Scientist: The target is beta-N-acetylglucosaminidase from Lachnospiraceae: MEKEINLAVVLKMRELLENQDIRVVLTREQDMFMKLEERVQVANGEKADLFVSIHCNYYEKDSSIYGLECYYCKGAEEGKYYAERILDTIEKSGEIVSRNAKPSGYYILKNTTVPAVLVEVGYLSNYNERNQLTSGEYQGKLAQGLVEGILEGLEGKAG

The starting nanobody, numbered sequentially, is: QVQLVETGGGLVQAGGSLRLSCVASGGTSRILTVGWFRQAPGKERDFVAGILMGFGFTYYQDSVKGRFTISRDNAKNTVYLQMNSLKPEDTAVYYCKAIALGGTSASSIYEVWGRGTLVTVSS

Structure prediction before any mutation:
């Protein structure tokens, strides 16, 4: 279920970004055996302006927790910048409930040489959010809000 | 399904202006983004400008920044490309492309292209 949701959101984001002339290289393919090290190598090898990883969260101990979160590498100012731009556009949409931008020790964030964020788009342990996350309409809203934050960040850096 | 029709192309002198229109019709699908692309003779189709239909964020190819402006009129279901200070290098067939939710499944997205409108810039 999570892999299907992540892929659906990523594919929608790609279509929106490419309609804005942003080159997108996907690290998640159908074979789903791609290692984290392999995903990091693709991002670094492409000299990307930004690496974005899309995931769903799960919290077994409290199924009432919900909301989108963005993570960046501890001490990485560019990652933090993009995470904050993404959260700002998500909050302003009024359509997606969000939590905070947080520093993290996630392997994929620590080992990427380009600016990087990891987005937990919602909690599969929350019944309502799980239902939303499986909806194509909600996935479209997610993709639009995420892409708007990414583009705001890229435009601000490019000047 | 949504259908797109471009209008506003034509012949113009270098330094002149044109405004292209992309009119959307025929659908109940939510349009997520609209982009303008162009194809010069013998070239691949290239991005020109785009707009996200949420907050109206716009993005431009570097070669057109400051000269072209993309905008929308939701009441008319139309996206515009205002092209100022035109150069012979801008000569191309201009296409609009939309990404929309829907199709035969509410969970799917699809793309739709207009048929294009020719812009010729003479020196």
């Amino acid at each position: 279920m999570e892999k299907e949701i992540n892929l659906a959101v990523v594919l929608k984001m790609r279509e929106l970004l490419e309609n804005q002339d942003i080159r997108v290289v996907l690290t998640r393919e159908q074979d789903m055996f791609m290692k984290l090290e392999e995903r990091v190598q693709v991002a670094n090898g492409e000299k990307a302006d930004l690496f974005v990883s899309i995931h769903c969260n799960y919290y077994e101990k409290d199924s009432s927790i919900y909301g989108l979160e963005c993570y960046y590498c501890k001490g990485a100012e560019e990652g933090k910048y993009y995470a904050e731009r993404i959260l700002d556009t998500i909050e302003k949409s009024g359509e997606i409930v969000s939590r905070n931008a947080k520093p993290s020790g996630y392997y994929i964030l620590k080992n990427t040489t380009v600016p990087a964020v990891l987005v937990e788009v919602g909690y599969l342990s929350n019944y309502n959010e799980r239902n939303q996350l499986t909806s194509g309409e909600y996935q479209g809203k997610l993709a639009q809000g995420l892409v708007e934050g990414i583009l705001e960040g890229l435009e601000g850096k490019a000047g | 399904q949504v259908q797109l029709v471009e209008t506003g192309g034509g012949l113009v002198q270098a330094g002149g202006s044109l405004r292209l229109s992309c009119v959307a019709s025929g659908g109940t699908s939510r349009i997520l983004t609209v982009g303008w692309f162009r194809q010069a003779p013998g070239k691949e189709r290239d991005f020109v400008a785009g707009i996200l239909m949420g907050f109206g964020f716009t993005y431009y190819q570097d070669s057109v920044k400051g000269r072209f402006t993309i905008s929308r009129d939701n009441a008319k279901n139309t996206v515009y490309l205002q092209m100022n200070s035109l150069k012979p290098e801008d000569t191309a067939v201009y296409y609009c492309k939309a990404i929309a939710l829907g199709g035969t499944s509410a969970s799917s997205i699809y793309e739709v292209w207009g048929r294009g409108t020719l812009v010729t810039v003479s020196s």

Colleague: All structures and binding effects here are computed estimates, not measurements.

Scientist: What's the verdict on L52->Y with G56->V, both in the binder's CDR2?

Colleague: Unfavourable, with weaker predicted binding. Neither the start nor this variant docks convincingly, so contacts can't explain it. The start remains the running best.

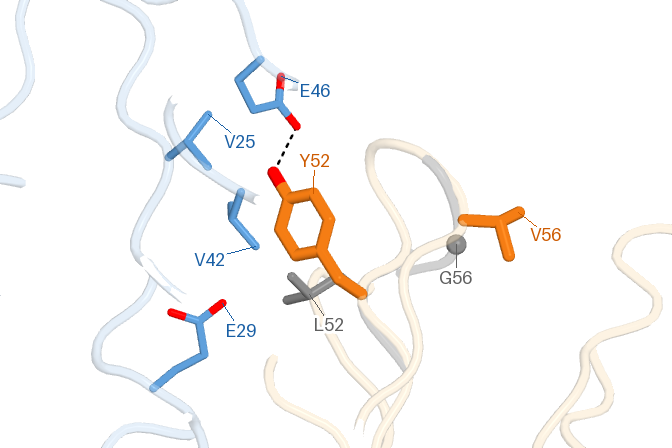
L52->Y and G56->V near target V25, E29, V42 and E46, with the old binder overlaid on the new pose (old side chains gray, new orange, target blue). Each close-up shows one of several predicted models, with close polar atoms joined by dashes; a bond that most other predictions lack is treated as absent in the text.

Scientist: Is L52->R with Y59->F, also in CDR2, harmful or helpful?

Colleague: Harmful, the predictions suggest. It adds a charge and removes a hydroxyl, but the placement stays too uncertain to say why that loses.

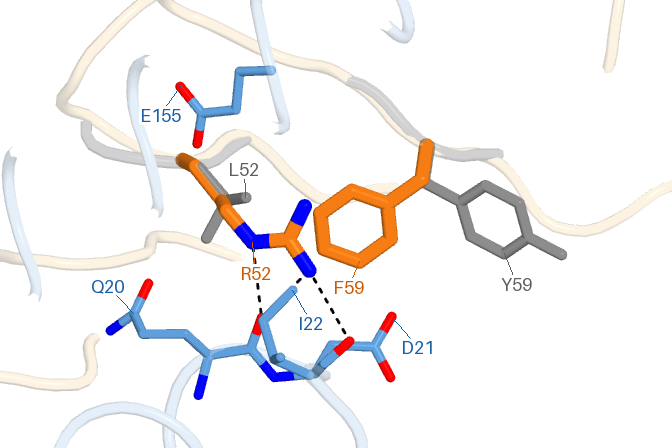
L52->R and Y59->F near target Q20, D21, I22 and E155, with the old binder overlaid on the new pose.

Scientist: Does T33->S in CDR1 with I99->V in CDR3 reduce affinity?

Colleague: No, it raises predicted affinity, and a defined pose emerges. S33 hydrogen-bonds to target N19, while V99 rests against target L16 and N19. Each side chain is one carbon smaller, which may let this target helix sit closer. Both edits enter the running best.

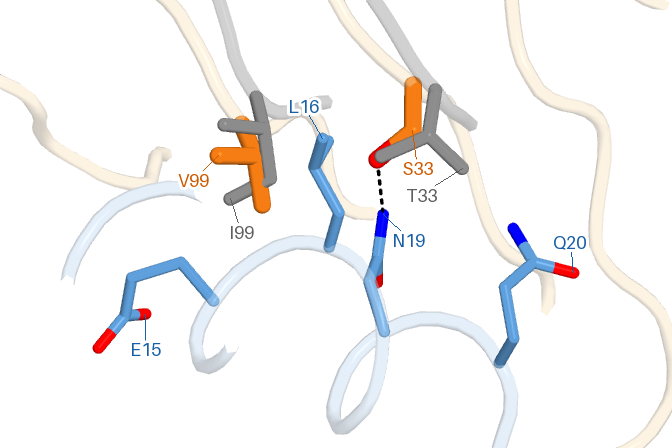
T33->S and I99->V beside target E15, L16, N19 and Q20.

Scientist: Does G50->R in CDR2 with S107->L in CDR3 improve complementarity?

Colleague: No, predicted binding worsens sharply and the pose becomes unreliable. Before, G50 grazes target Q20 and the S107 backbone hydrogen-bonds to target K12. Either larger side chain could crowd that approach.

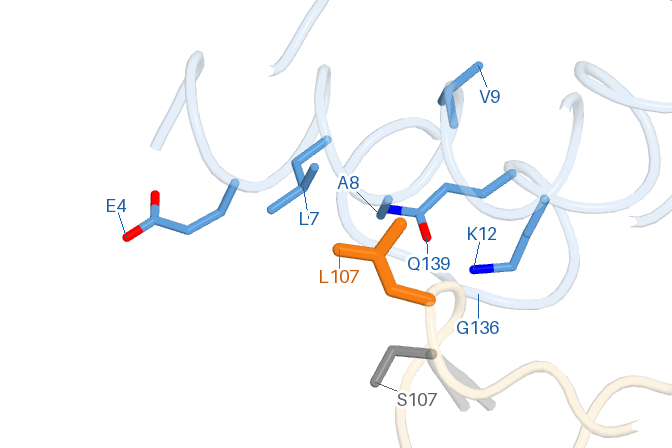
S107->L near target A8, K12 and G136, overlaid on the earlier pose.

Scientist: Tag K97->Q with I109->Y, both in CDR3: better, worse or tie.

Colleague: Much worse, as predicted binding goes. K97 lies against target N19, and I109 against target K12 and E15, but the variant finds no clear position. The lysine may be needed, or tyrosine may be too bulky.

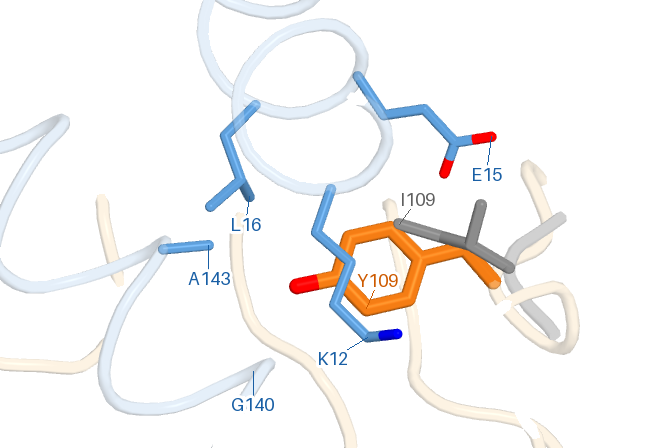
I109->Y near target K12, E15 and L16.

Scientist: Evaluate L52->R with V99->E.

Colleague: Predicted affinity drops steeply. L52 nestles among target L16, Q20, V147, E148 and L151, and V99 also touches L16. Burying charges in this largely hydrophobic patch would be costly, which probably explains why docking falls apart. The running best stands.

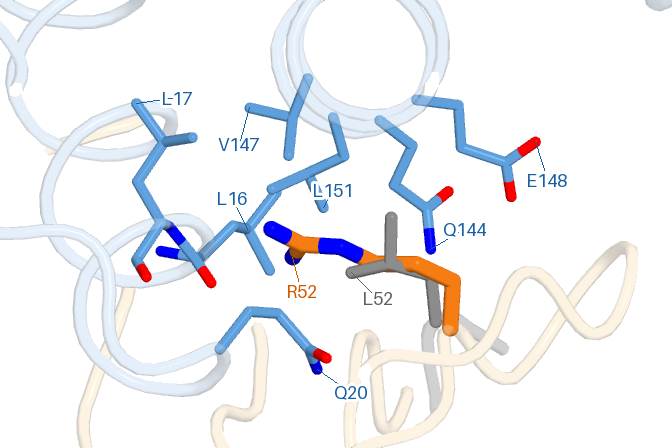
L52->R near target L16, Q20, V147, E148 and L151, overlaid on the earlier pose.

Scientist: What's the verdict on G35->I in CDR1 with I51->V in CDR2?

Colleague: Very unfavourable, with much weaker predicted binding and no settled pose. G35 only skims target N19, and I51 target Q20. Such light contacts explain little, though isoleucine may not fit where glycine sits.

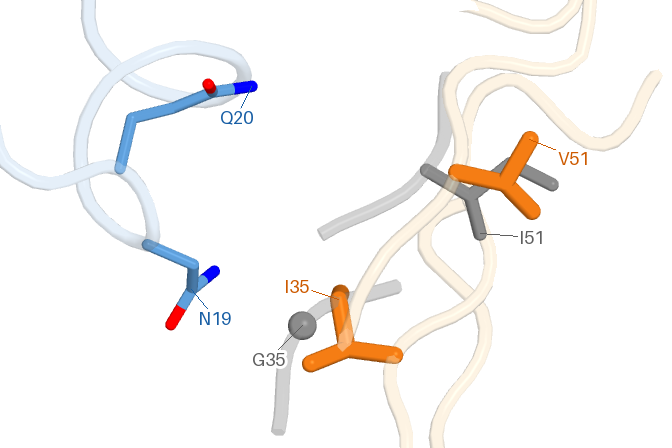
G35->I and I51->V near target N19 and Q20.

Scientist: Is L32->F in CDR1 with A106->M in CDR3 harmful or helpful?

Colleague: Very harmful, by prediction. L32 fits against target L16 and Q144, with a backbone hydrogen bond to Q144, and A106 meets target G136. Both replacements are bigger and the pose is lost, suggesting limited room at one site or both.

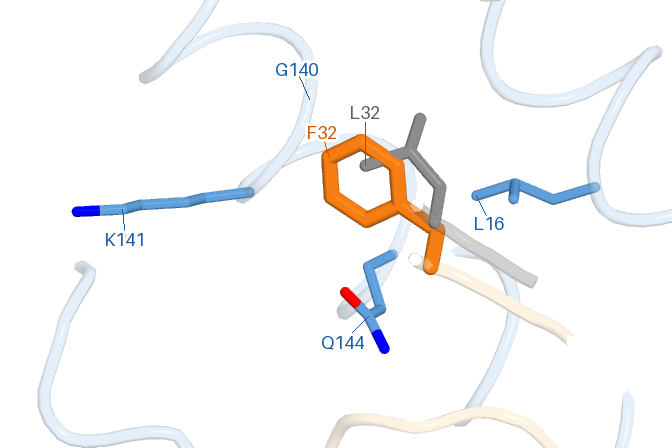
L32->F near target L16, G140, K141 and Q144.

Scientist: Does F55->K in CDR2 with K97->Q reduce affinity?

Colleague: Yes, predicted affinity falls greatly, and no dependable pose remains. F55 contacts target S93 and E148, its backbone hydrogen-bonding to E148. Lysine might be repelled by nearby target K92, but K97->Q has now featured in two large losses and could be responsible.

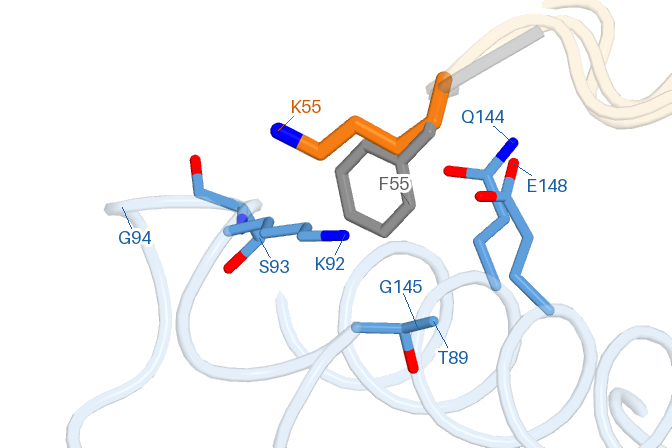
F55->K near target K92, S93 and E148, overlaid on the earlier pose.

Scientist: Does I51->V with L52->F improve complementarity?

Colleague: No, modelled binding worsens and the placement turns uncertain. Phenylalanine keeps position 52 hydrophobic, so the patch around target L16, V147 and L151 may need leucine's shape too. The edit at 51 could also contribute.

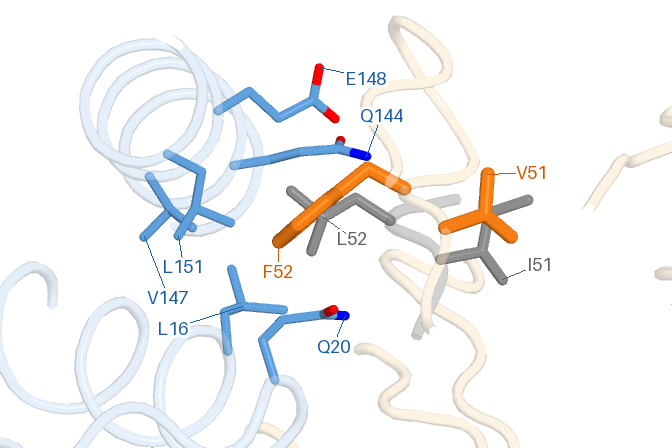
I51->V and L52->F near target L16, Q20, V147 and L151.

Scientist: Tag I51->P with L52->N: better, worse or tie.

Colleague: Worse in the prediction, again without a clear pose. Asparagine offers that hydrophobic patch a polar amide, and proline may distort the binder's strand. The running best keeps I51 and L52.

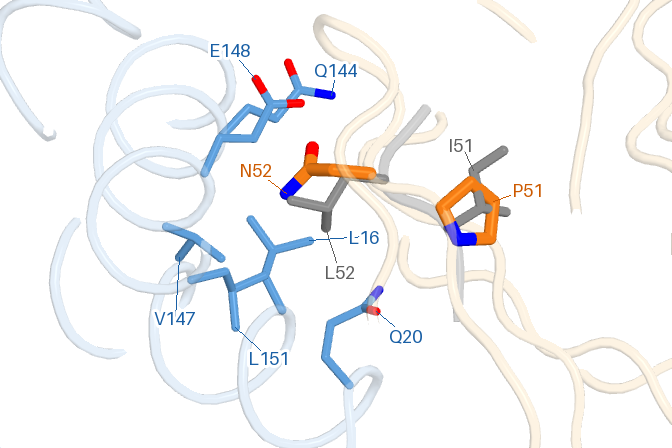
I51->P and L52->N near target L16, Q20, V147 and L151.

Scientist: Evaluate G50->L with L101->G in CDR3.

Colleague: Expected affinity decreases greatly, and the binder no longer settles. Glycine removes the side chain that leans on target K12, while leucine adds bulk near target Q20. Both substitutions of G50 accompany large losses, hinting that space there is tight.

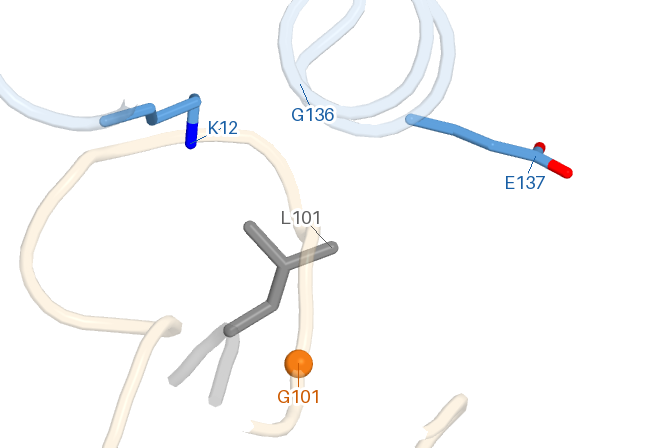
L101->G near target K12, G136 and E137.

Scientist: What's the verdict on G54->L in CDR2 with E111->T in CDR3?

Colleague: Favourable: predicted binding improves. G54 merely brushes target Q144 and E148, whereas L54 packs against Q144 and makes a backbone hydrogen bond to it, although binder L32 loses its own. Neutral T111 replaces a negative charge close to target E15. Added packing, relieved repulsion or both could help, and both edits join the running best.

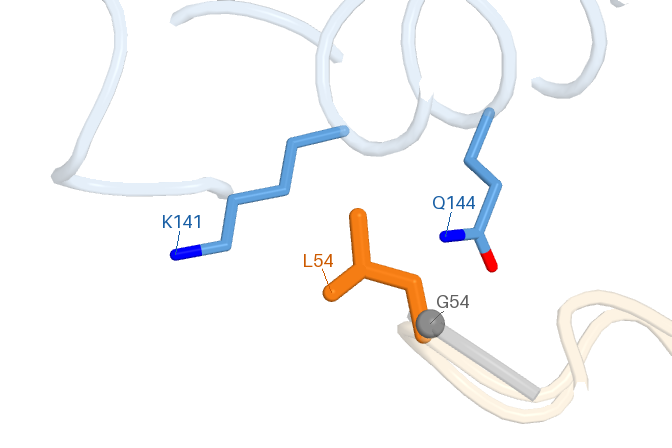
G54->L beside target K141 and Q144.

Scientist: Is Y59->E in CDR2 with I109->D harmful or helpful?

Colleague: Strongly harmful, in the model, leaving no credible pose. Y59 lies on target Q20, and I109 on target K12 and E15. The new acids give up packing surface and would approach target D21, E155 and E15, so repulsion is plausible.

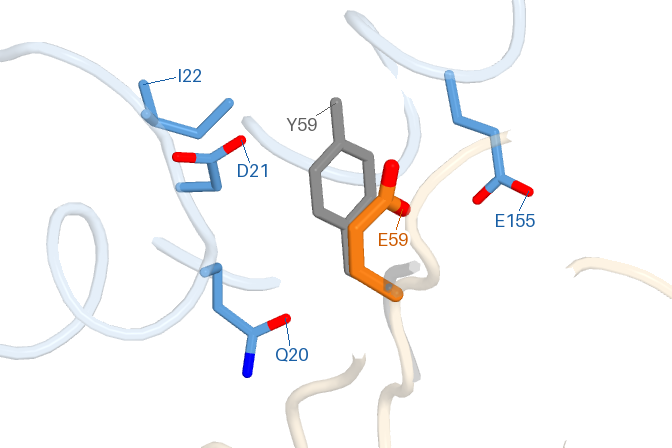
Y59->E near target Q20, D21, I22 and E155.

Scientist: Does L54->N with F57->I, both in CDR2, reduce affinity?

Colleague: Yes, it reduces predicted affinity, though the pose holds. N54 trades the backbone bond to target Q144 for hydrogen bonds to target E148. Binder R30 gains a salt bridge to target E95 and a hydrogen bond to Q144, but nears positive target K141. I57 loses phenylalanine's contact with target L151, and binder L101 leaves target K12. Lost packing seems to outweigh the new polar contacts, so L54 and F57 stay.

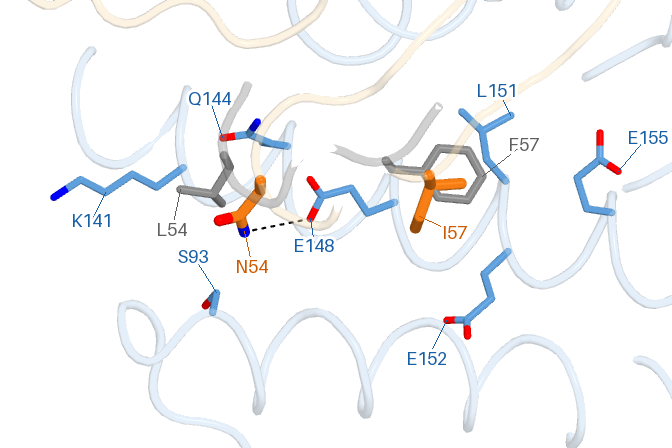
L54->N and F57->I beside target Q144, E148 and L151.

Scientist: Does F55->N with I109->P improve complementarity?

Colleague: Yes, predicted binding improves. N55 keeps phenylalanine's contacts with target K92, S93 and E148, and its amide hydrogen-bonds to E148 and the target's T89 backbone, which seems to suit this polar spot. P109 retains target K12 and E15 and adds L11. Elsewhere, binder L54 reaches target S93, while binder L32, F47 and V99 slip off target L16, D21 and N19 respectively. The pair carries forward.

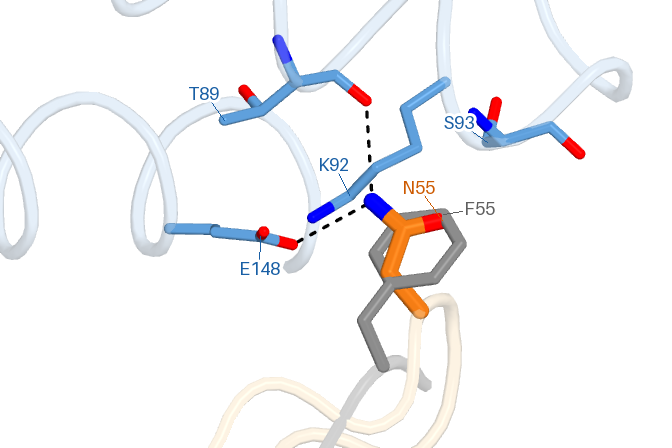
F55->N beside target T89, K92, S93 and E148.

Scientist: Tag A106->P with P109->V: better, worse or tie.

Colleague: Better, for predicted binding. A106 has no consistent contact by now, and P106 just reaches target A8. V109 keeps target K12 and E15 but gives up L11. Binder L32 and F47 regain their lost contacts and S33 adds a hydrogen bond to target Q20, though Y59 loses target L151. Proline may steady CDR3 and help the binder reseat, but the edits' shares can't be separated. Both are kept.

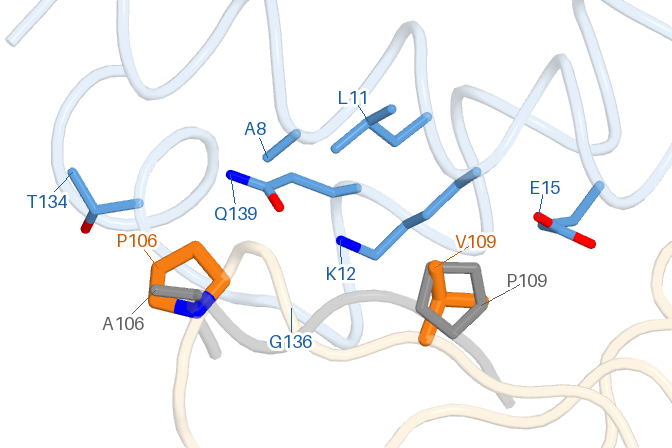
A106->P and P109->V beside target A8, L11, K12 and E15.

Scientist: Which design is best overall?

Colleague: That one, with a confident modelled interface and far better predicted binding than the start. It carries T33->S, G54->L, F55->N, I99->V, A106->P, I109->V and E111->T: QVQLVETGGGLVQAGGSLRLSCVASGGTSRILSVGWFRQAPGKERDFVAGILMLNGFTYYQDSVKGRFTISRDNAKNTVYLQMNSLKPEDTAVYYCKAVALGGTSPSSVYTVWGRGTLVTVSS

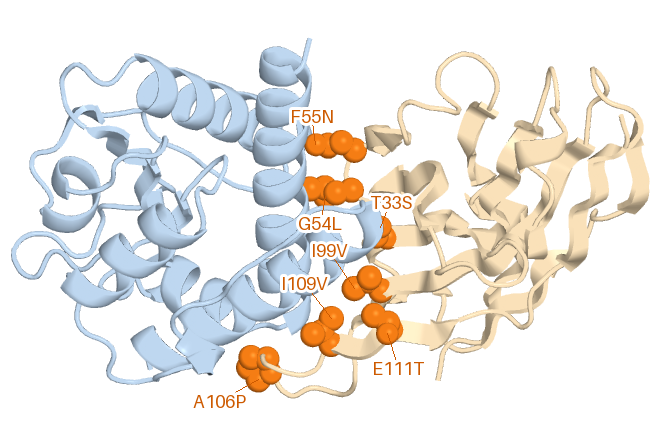
The final complex, target pale blue and binder pale orange, with side chains that differ from the start as orange spheres.

Scientist: What does this target want from a binder?

Colleague: The predictions favor aliphatic side chains around target L16: binder L32, V99 and L52, which also reaches V147. Binder F57 and Y59 extend the surface with aromatic rings, over target L151 and Q20 respectively. Around target N19 and Q20, they favor a small hydrogen-bonding S33, supported by K97 and framework F37 and F47.

At target Q144, binder L54 packs while the M53 and L54 backbones hydrogen-bond, and polar N55 suits target T89 and E148. Beside target K12 and E15, the favored binder has L101, a compact nonpolar residue at 109 and a neutral one at 111.

The predictions argue against charge in the hydrophobic patch, acids near target E15 or D21, replacing binder L52, and bulk at binder 32, 35 or 50. Every step pairs two edits, so these single-position preferences remain inferences.